# Substitutions in a minibinder against phenylphosphate carboxylase subunit delta

An arginine on a strand stands out in a site otherwise built from helices and loops. It belongs to the target, bacterial phenylphosphate carboxylase subunit delta, here paired with a 67-residue helical minibinder. Every structure and ranking below comes from computation, not laboratory measurement.

Target sequence: MKPTKAQWARIKLLATDVDGVLTDATVLYGAEGELAKPFFIRDGMGLRLLEGAGVRVAVVTSEDSALVGARVKKLMLSAYRPGQKRKGEAMAALRAEFSVAPEEIAYIGDDVNDLEAFAAVGIAVAPADGHSLLRQKAHFVSAFAGGRGCVREVADLILEAKGIDSGLLWANLHPQSVARDSGSV

Starting binder, the first running best: SETKRLVDEYYEQLQVLVQQITDAGARLKADPNDREARREFDAALARRQEVIRLLSAARPELEAENQ

Backbone model:
């Protein structure tokens, strides 16, 4: 059963996995470890728009990657929770920290270690190429693959349900002082 | 922390302001000559820009506290 407009409109916090959600599950390795992760720029725009609308964004991952930390910092997202093995507990901690009800959280996850989070949030989302069990259990399956716009689609659904004009929101997200910080996504 | 509480308050204000912008914007779409809706829209936009500026200053301080 797809989420209603009212259910999307209640979202105050978007929590998202990284690998296979913000990325296409690809990582470039060198002899010293991770060299790069390919993030999708349009997802970044969606996340910035959410933050500018007062919808906070939390990045939750079982990994501890400096590359992810740098991306979260660049996008000025509200929370970064690396090293989270138990995603259900991570959702409970986010609820307490941000004072939000379960129905006010959406989570995007792609693999079986995300199932605990799916049970702990109001809207559980899987990317189009997520594990079949996640796509079966999700409240919403994105039309887009991980790292190819699934996060952007969710951001747009939340904003649209709230009646927010993304063009107007963007025009006023970058006042002169913010624009001097480069404003890249 | 005190900085965290301030940041949380700014996000609450931002949610209220965005709703005010949304509501006034819908009224302006229905009637572009609605002067009350225009005033509410412009005021909420101006305040939102200020709140974003305050968040831009406060959030790096909060991040430094969490190091």
């Amino acid at each position: 059963m797809k989420p209603t407009k009212a259910q999307w409109a209640r979202i105050k916090l978007l929590a998202t996995d990284v690998d296979g959600v913000l990325t296409d599950a690809t990582v470039l390795y060198g002899a010293e470890g991770e060299l790069a992760k390919p993030f999708f720029i349009r997802d970044g725009m969606g996340l910035r728009l959410l933050e500018g609308a007062g919808v906070r964004v939390a990045v939750v991952t079982s990994e501890d990657s400096a590359l992810v930390g740098a991306r979260v910092k660049k996008l000025m997202l509200s929370a970064y929770r690396p090293g989270q093995k138990r995603k259900g507990e991570a959702m409970a901690a986010l609820r307490a920290e941000f004072s939000v009800a379960p129905e006010e959280i959406a989570y995007i996850g792609d693999d079986v270690n995300d199932l605990e989070a799916f049970a702990a949030v109001g809207i559980a989302v899987a990317p189009a190429d997520g594990h079949s069990l996640l796509r079966q259990k999700a409240h919403f399956v994105s039309a887009f693959a991980g790292g190819r716009g699934c996060v952007r689609e969710v951001a747009d659904l939340i904003l649209e349900a709230k009646g927010i004009d993304s063009g107007l929101l963007w025009a006023n997200l970058h006042p002169q002082s913010v624009a001097r910080d480069s404003g890249s996504v | 922390s005190e900085t965290k509480r301030l940041v949380d308050e700014y996000y609450e204000q931002l949610q209220v302001l965005v709703q005010q912008i949304t509501d006034a914007g819908a009224r302006l779409k229905a009637d572009p000559n609605d002067r009350e809706a225009r005033r509410e829209f412009d005021a909420a936009l101006a305040r939102r820009q200020e709140v974003i500026r305050l968040l831009s200053a406060a959030r790096p301080e909060l991040e430094a506290e969490n190091q």

## p.Arg59Met

Q: What happens when methionine replaces Arg59 on binder helix 2?

A: The design ranks far worse. Although near target Arg48, the arginine forms a salt bridge with target Glu51, hydrogen-bonds to the backbone of Met76 and Leu77, and rests against Met76. Methionine's side chain cannot supply those polar links, which may explain why the variant has no reliable placement.

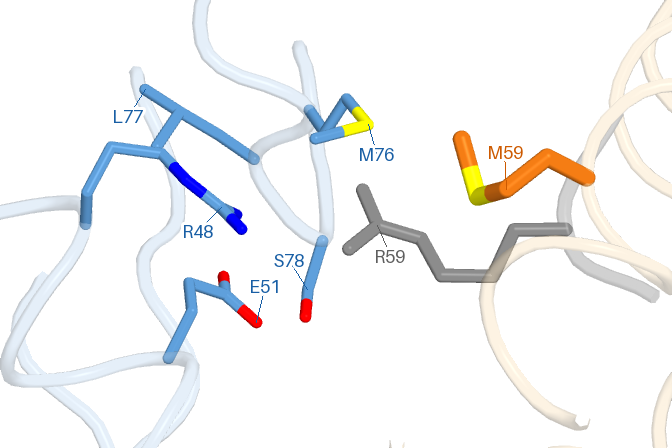
Close-up of p.Arg59Met overlaid on the earlier pose, with the old side chain gray, the new one orange, and target Arg48, Glu51, Met76 and Leu77 blue. Dashes in these pictures mark polar contacts in a single prediction; the text counts only contacts that most of the models share.

## p.Tyr11Asn

Q: How does asparagine fare in place of Tyr11 on binder helix 1?

A: It ranks far worse. Tyrosine hydrogen-bonds to target Glu51 and lies against Glu51, Gly54 and Arg56. Asparagine is probably too short to span this patch, though the variant's pose is too uncertain to tell.

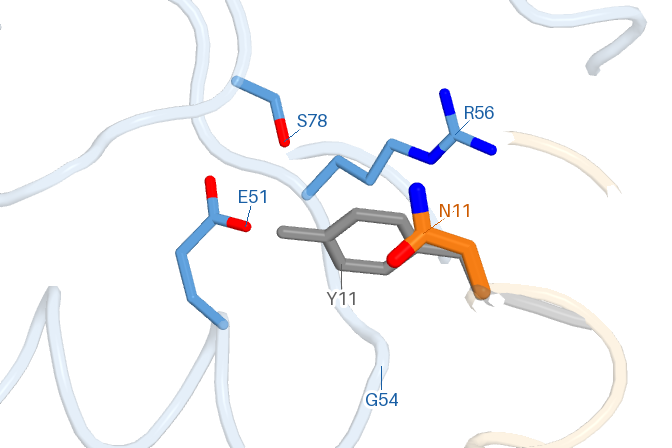
Overlay of p.Tyr11Asn on the earlier pose, beside target Glu51, Gly54 and Arg56.

## p.Tyr11Asp

Q: What about aspartate at the same position?

A: This design also ranks far worse, and no dependable complex emerges. Aspartate gives up the ring and would bring a negative charge near target Glu51, a likely source of repulsion.

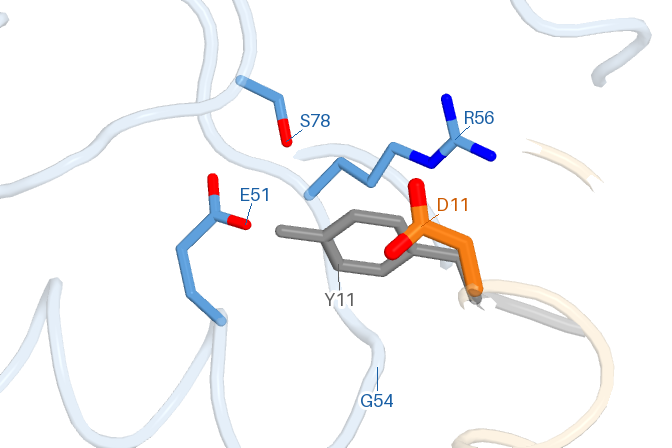
Overlay of p.Tyr11Asp on the earlier pose, beside target Glu51, Gly54 and Arg56.

## p.Thr22Glu

Q: Where does the design rank with glutamate for Thr22 on binder helix 1?

A: Far worse than the running best. Threonine only grazes target Lys162, Gly163 and Ile164. A longer, charged side chain may fit poorly there, but its contacts cannot be assigned with confidence.

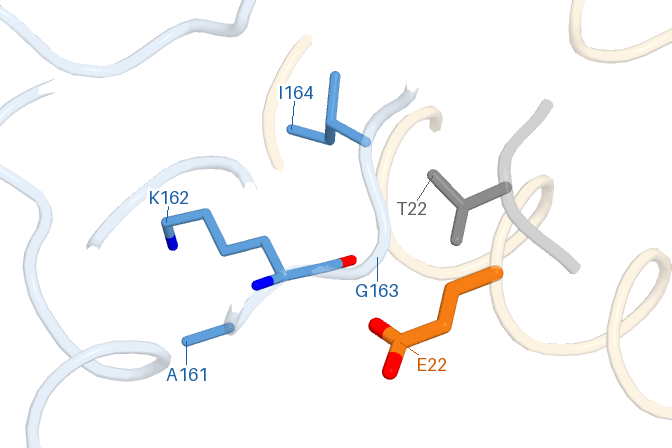
Close-up of p.Thr22Glu with target Lys162, Gly163 and Ile164.

## p.Tyr11Leu

Q: How does leucine compare with the binder's Tyr11?

A: It ranks far worse, leaving the binder's position unresolved. Leucine has neither a hydroxyl for target Glu51 nor a flat ring to lay against Arg56, suggesting that hydrophobic bulk alone is insufficient.

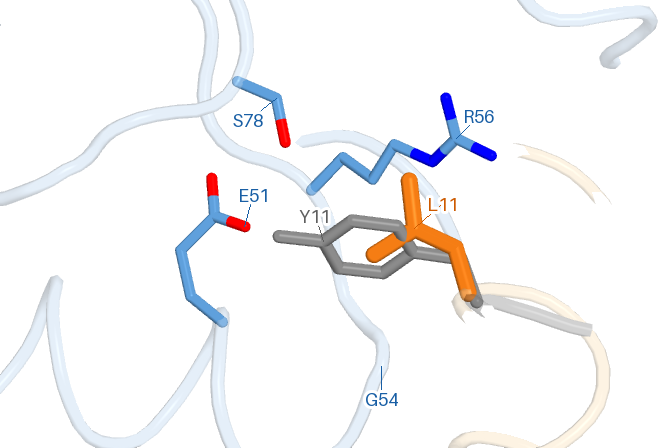
Overlay of p.Tyr11Leu on the earlier pose, beside target Glu51, Gly54 and Arg56.

## p.Arg48Tyr

Q: What follows when Arg48 on binder helix 2 becomes tyrosine?

A: The design ranks better and becomes the running best. Arginine hydrogen-bonds to the backbone of target Gly52 and Asn172 and touches Leu169. Tyrosine keeps the Gly52 bond and leans on target Leu173, which binder Ile52 stops contacting. A ring with a polar tip plausibly suits this leucine-lined surface better than a charge.

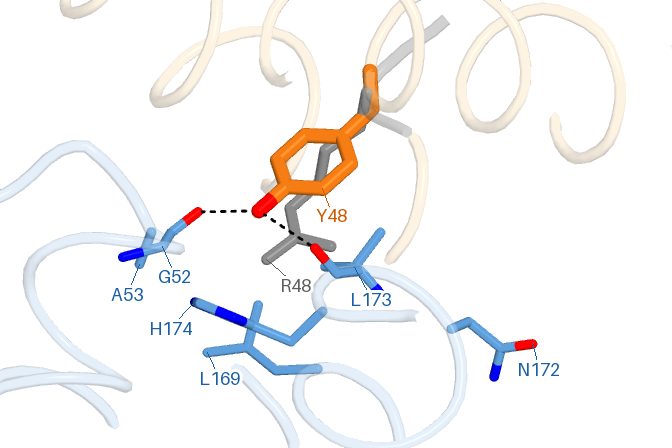
Close-up of p.Arg48Tyr with target Gly52, Leu169, Asn172 and Leu173.

## p.Asp8Val

Q: What is the effect of valine for Asp8 on binder helix 1?

A: The result ranks far worse. Aspartate forms a salt bridge with target Arg56, which uncharged valine cannot do. That loss may be why the variant finds no convincing pose.

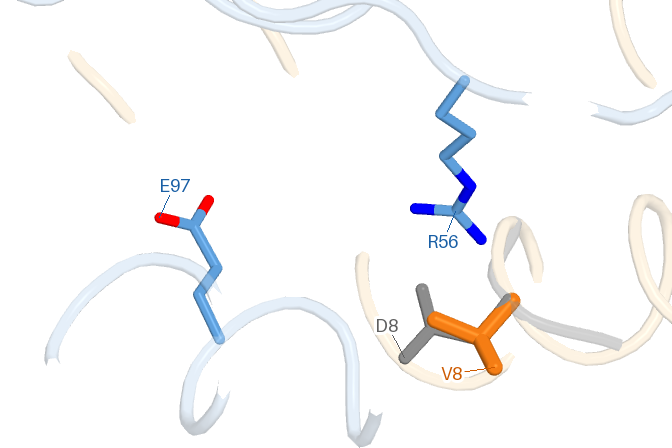
Overlay of p.Asp8Val on the earlier pose, beside target Arg56 and Glu97.

## p.Gln15Gly

Q: How does glycine fare in place of Gln15 on binder helix 1?

A: It ranks better and is carried forward. Glutamine touches target Gly54 and hydrogen-bonds to its backbone, whereas glycine merely skims Ala53 and Gly54. Binder Thr22, however, now settles against target Ile164 and Asp165. Removing the side chain may let the helix sit closer.

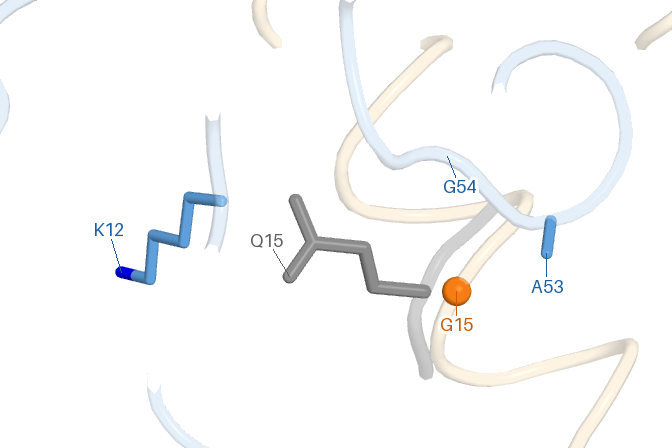
Close-up of p.Gln15Gly with target Lys12, Ala53 and Gly54.

## p.Arg59Ile

Q: What does isoleucine do in place of binder Arg59?

A: The design ranks worse. Arginine's hydrogen bonds to the backbone of target Met76 and Leu77 disappear, and isoleucine makes no lasting contact, probably because it is short and nonpolar. Binder Thr22 also loses its packing against target Asp165.

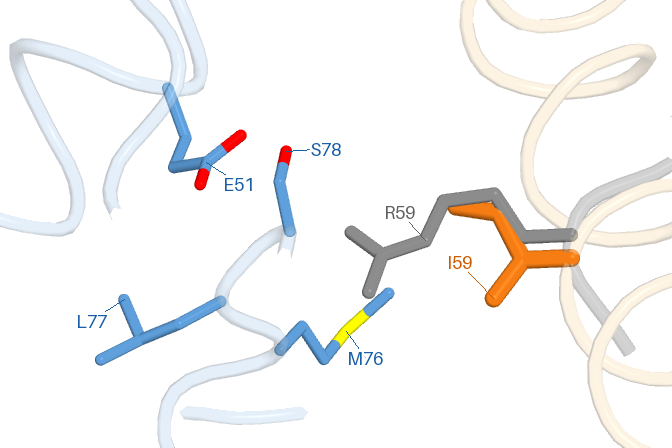
Close-up of p.Arg59Ile with target Glu51, Met76 and Leu77.

## p.Leu45Gln

Q: What happens when Leu45 on binder helix 2 becomes glutamine?

A: This design ranks far better and takes over as the running best. Leucine simply rests on target Asn172, while glutamine keeps that contact and adds a hydrogen bond. Binder Gln49 also gains a bond to the Asn172 backbone. Giving a polar target residue a polar partner likely explains the gain.

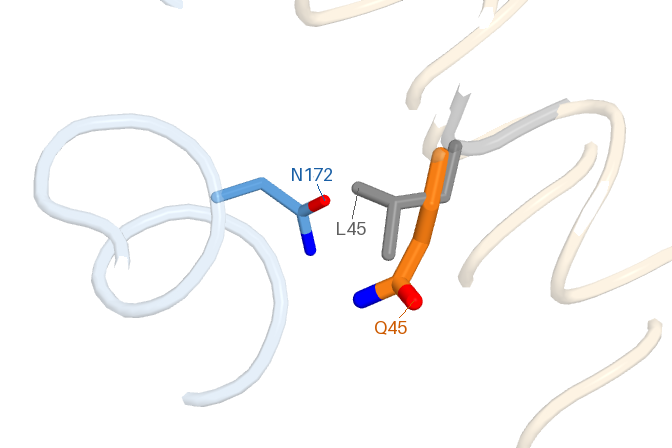
Close-up of p.Leu45Gln with target Asn172.

## p.Leu14Val

Q: How does valine compare with Leu14 on binder helix 1?

A: Valine ranks worse. Contact moves from target Gly52 to Ala53 and Gly54. Binder Tyr11 gains packing against target Glu51, but binder Arg59 nears the like-charged target Arg48. Binder Val18 loses target Leu169, and binder Thr22 loses target Ile164 and its bond to the Asp165 backbone. The shorter side chain seems to change how the helix sits.

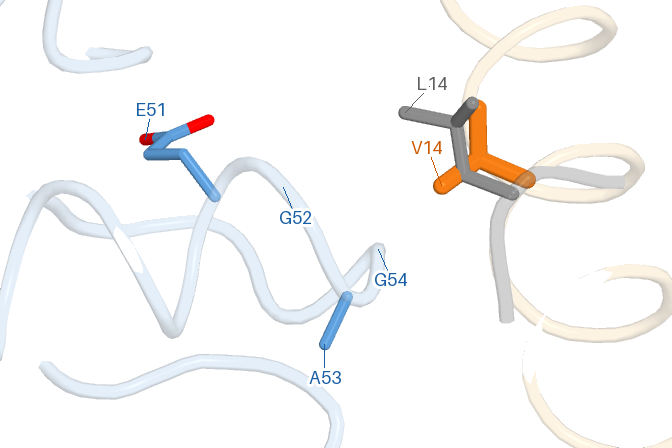
Close-up of p.Leu14Val with target Gly52, Ala53 and Gly54.

## p.Arg59Val

Q: Where does the design rank with valine for binder Arg59?

A: Worse than the running best. Valine keeps no consistent hold on the target, giving up the backbone bonds to Met76 and Leu77 and the packing against Met76. Binder Val18 also loses target Ala53. A new salt bridge from binder Glu12 to target Lys12 apparently does not compensate.

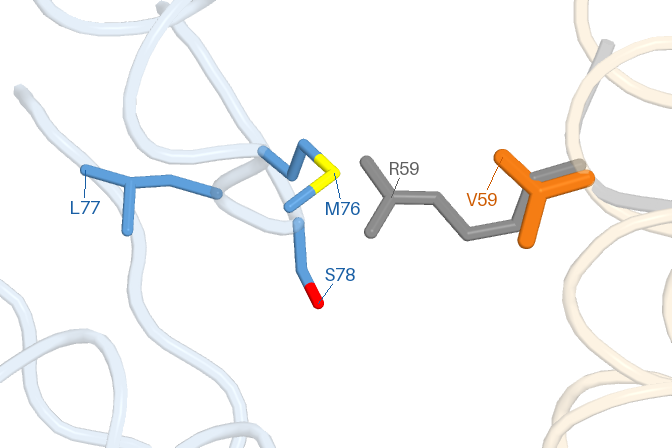
Close-up of p.Arg59Val with target Met76, Leu77 and Ser78.

## p.Tyr11Gln

Q: What follows when binder Tyr11 becomes glutamine?

A: The design ranks far worse. Like tyrosine, glutamine hydrogen-bonds to target Glu51 and touches Arg56, so local contacts do not explain the drop. Farther along, binder Thr22 loses its hold on target Ile164 and Asp165, hinting that the rigid ring helps position the helix.

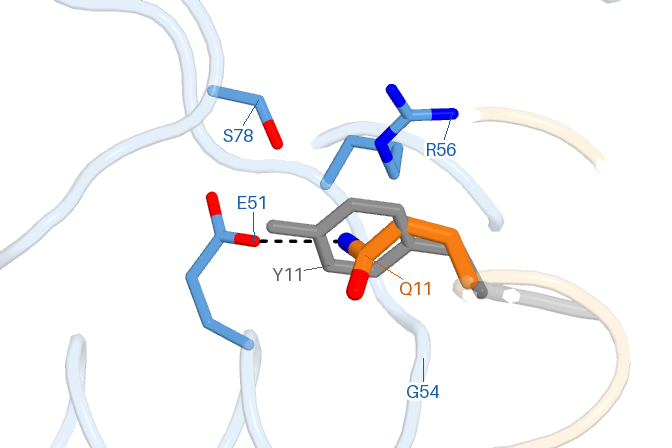
Close-up of p.Tyr11Gln with target Glu51, Gly54 and Arg56.

## p.Val18Ile

Q: What is the effect of isoleucine for Val18 on binder helix 1?

A: The ranking is about the same, and valine stays. Both side chains nestle against target Ala53, Ile164 and Leu169, so this hydrophobic patch appears to accept the extra carbon without rewarding it.

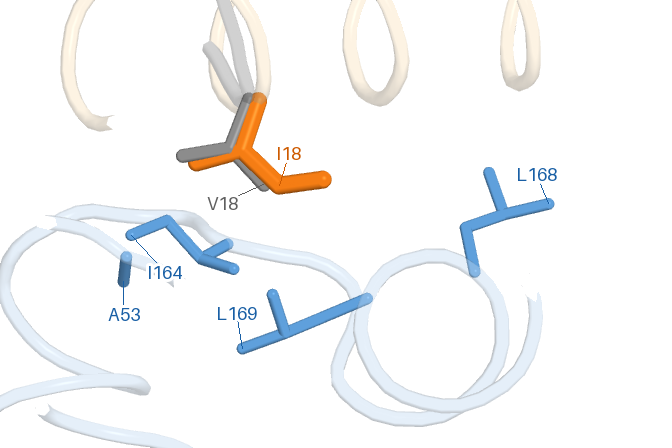
Close-up of p.Val18Ile with target Ala53, Ile164 and Leu169.

## p.Val18Ala

Q: What about alanine at the same position?

A: It ranks roughly level with the running best and is not kept. Of valine's target partners, alanine retains only Ile164, and binder Lys4 loses its packing against target Glu97. Gains elsewhere may offset this: binder Gly15 forms a backbone-to-backbone hydrogen bond with target Ala53, and binder Tyr48 meets target Leu169 and Leu173.

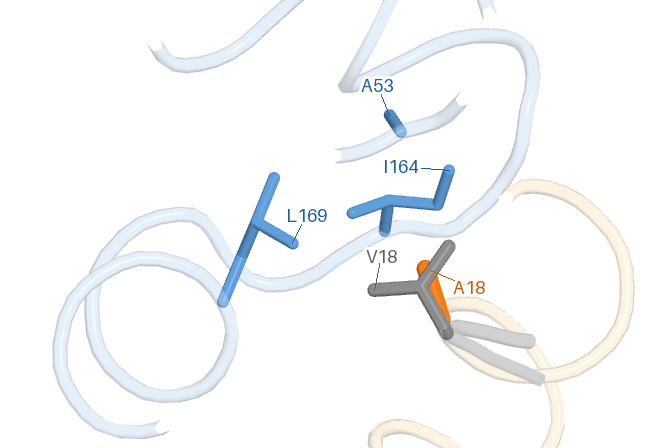
Close-up of p.Val18Ala with target Ala53, Ile164 and Leu169.

## p.Thr22Leu

Q: How does leucine fare in place of binder Thr22?

A: It ranks far worse. Threonine fits against target Ile164 and Asp165 and hydrogen-bonds to the Asp165 backbone. Leucine touches Ile164 and Leu168 but cannot make that bond. Binder Val18 loses target Ala53 and Leu169, and binder Phe41 loses target Leu168, as though crowded out. New contacts from binder Tyr11, Gln19 and Tyr48 to target Glu51, Lys162 and Leu173, respectively, appear insufficient to compensate.

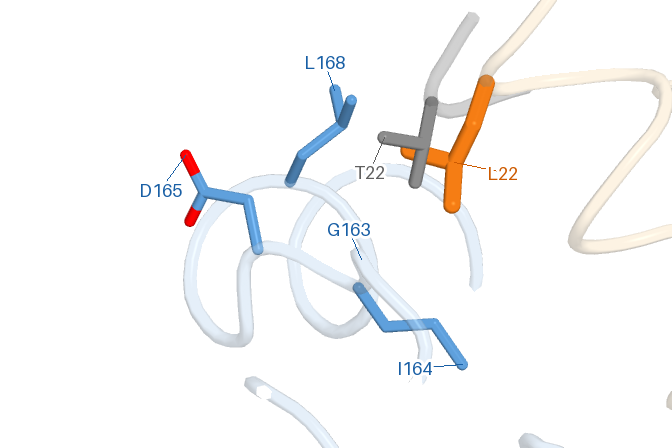
Close-up of p.Thr22Leu with target Ile164, Asp165 and Leu168.

## The overall best: p.Gln15Gly + p.Leu45Gln + p.Arg48Tyr

With these substitutions, the design ranks far better than the start, and its interface is predicted with confidence.

Final sequence: SETKRLVDEYYEQLGVLVQQITDAGARLKADPNDREARREFDAAQARYQEVIRLLSAARPELEAENQ

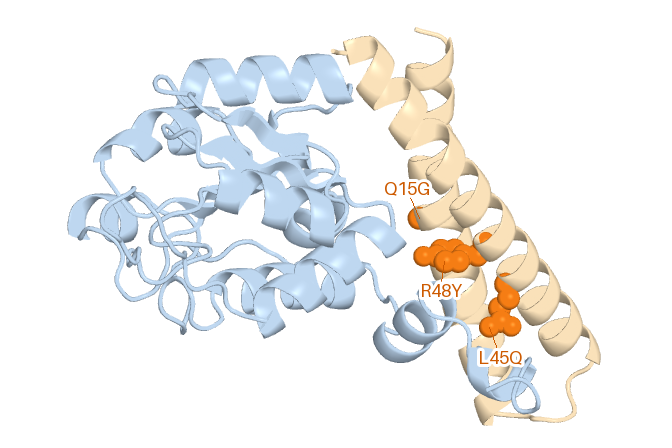
The whole final complex, with the target pale blue, the binder pale orange and the side chains that differ from the start as orange spheres.

## What this target wants from a binder

On binder helix 1, the predictions favor an acidic Asp8 opposite target Arg56, and Tyr11 with its ring against Arg56 and its hydroxyl toward target Glu51. They prefer leucine to valine at binder position 14, glycine to glutamine at 15, and a small, hydrogen-bonding Thr22 beside target Ile164 and Asp165. Binder position 18 accepts alanine, valine or isoleucine. Binder Lys4 and Lys29 reach target Glu97 and Asp165, respectively, but no substitution tests them.

On binder helix 2, the predictions favor side chains that donate hydrogen bonds: Gln45 to target Asn172, Tyr48 to the backbone of target Gly52, and a long Arg59 to the backbone of target Met76 and Leu77.

The binder changes they disfavor are removing the charge at position 8, losing the ring at 11, shortening 14, putting a larger side chain at 22, and making 45 or 59 nonpolar.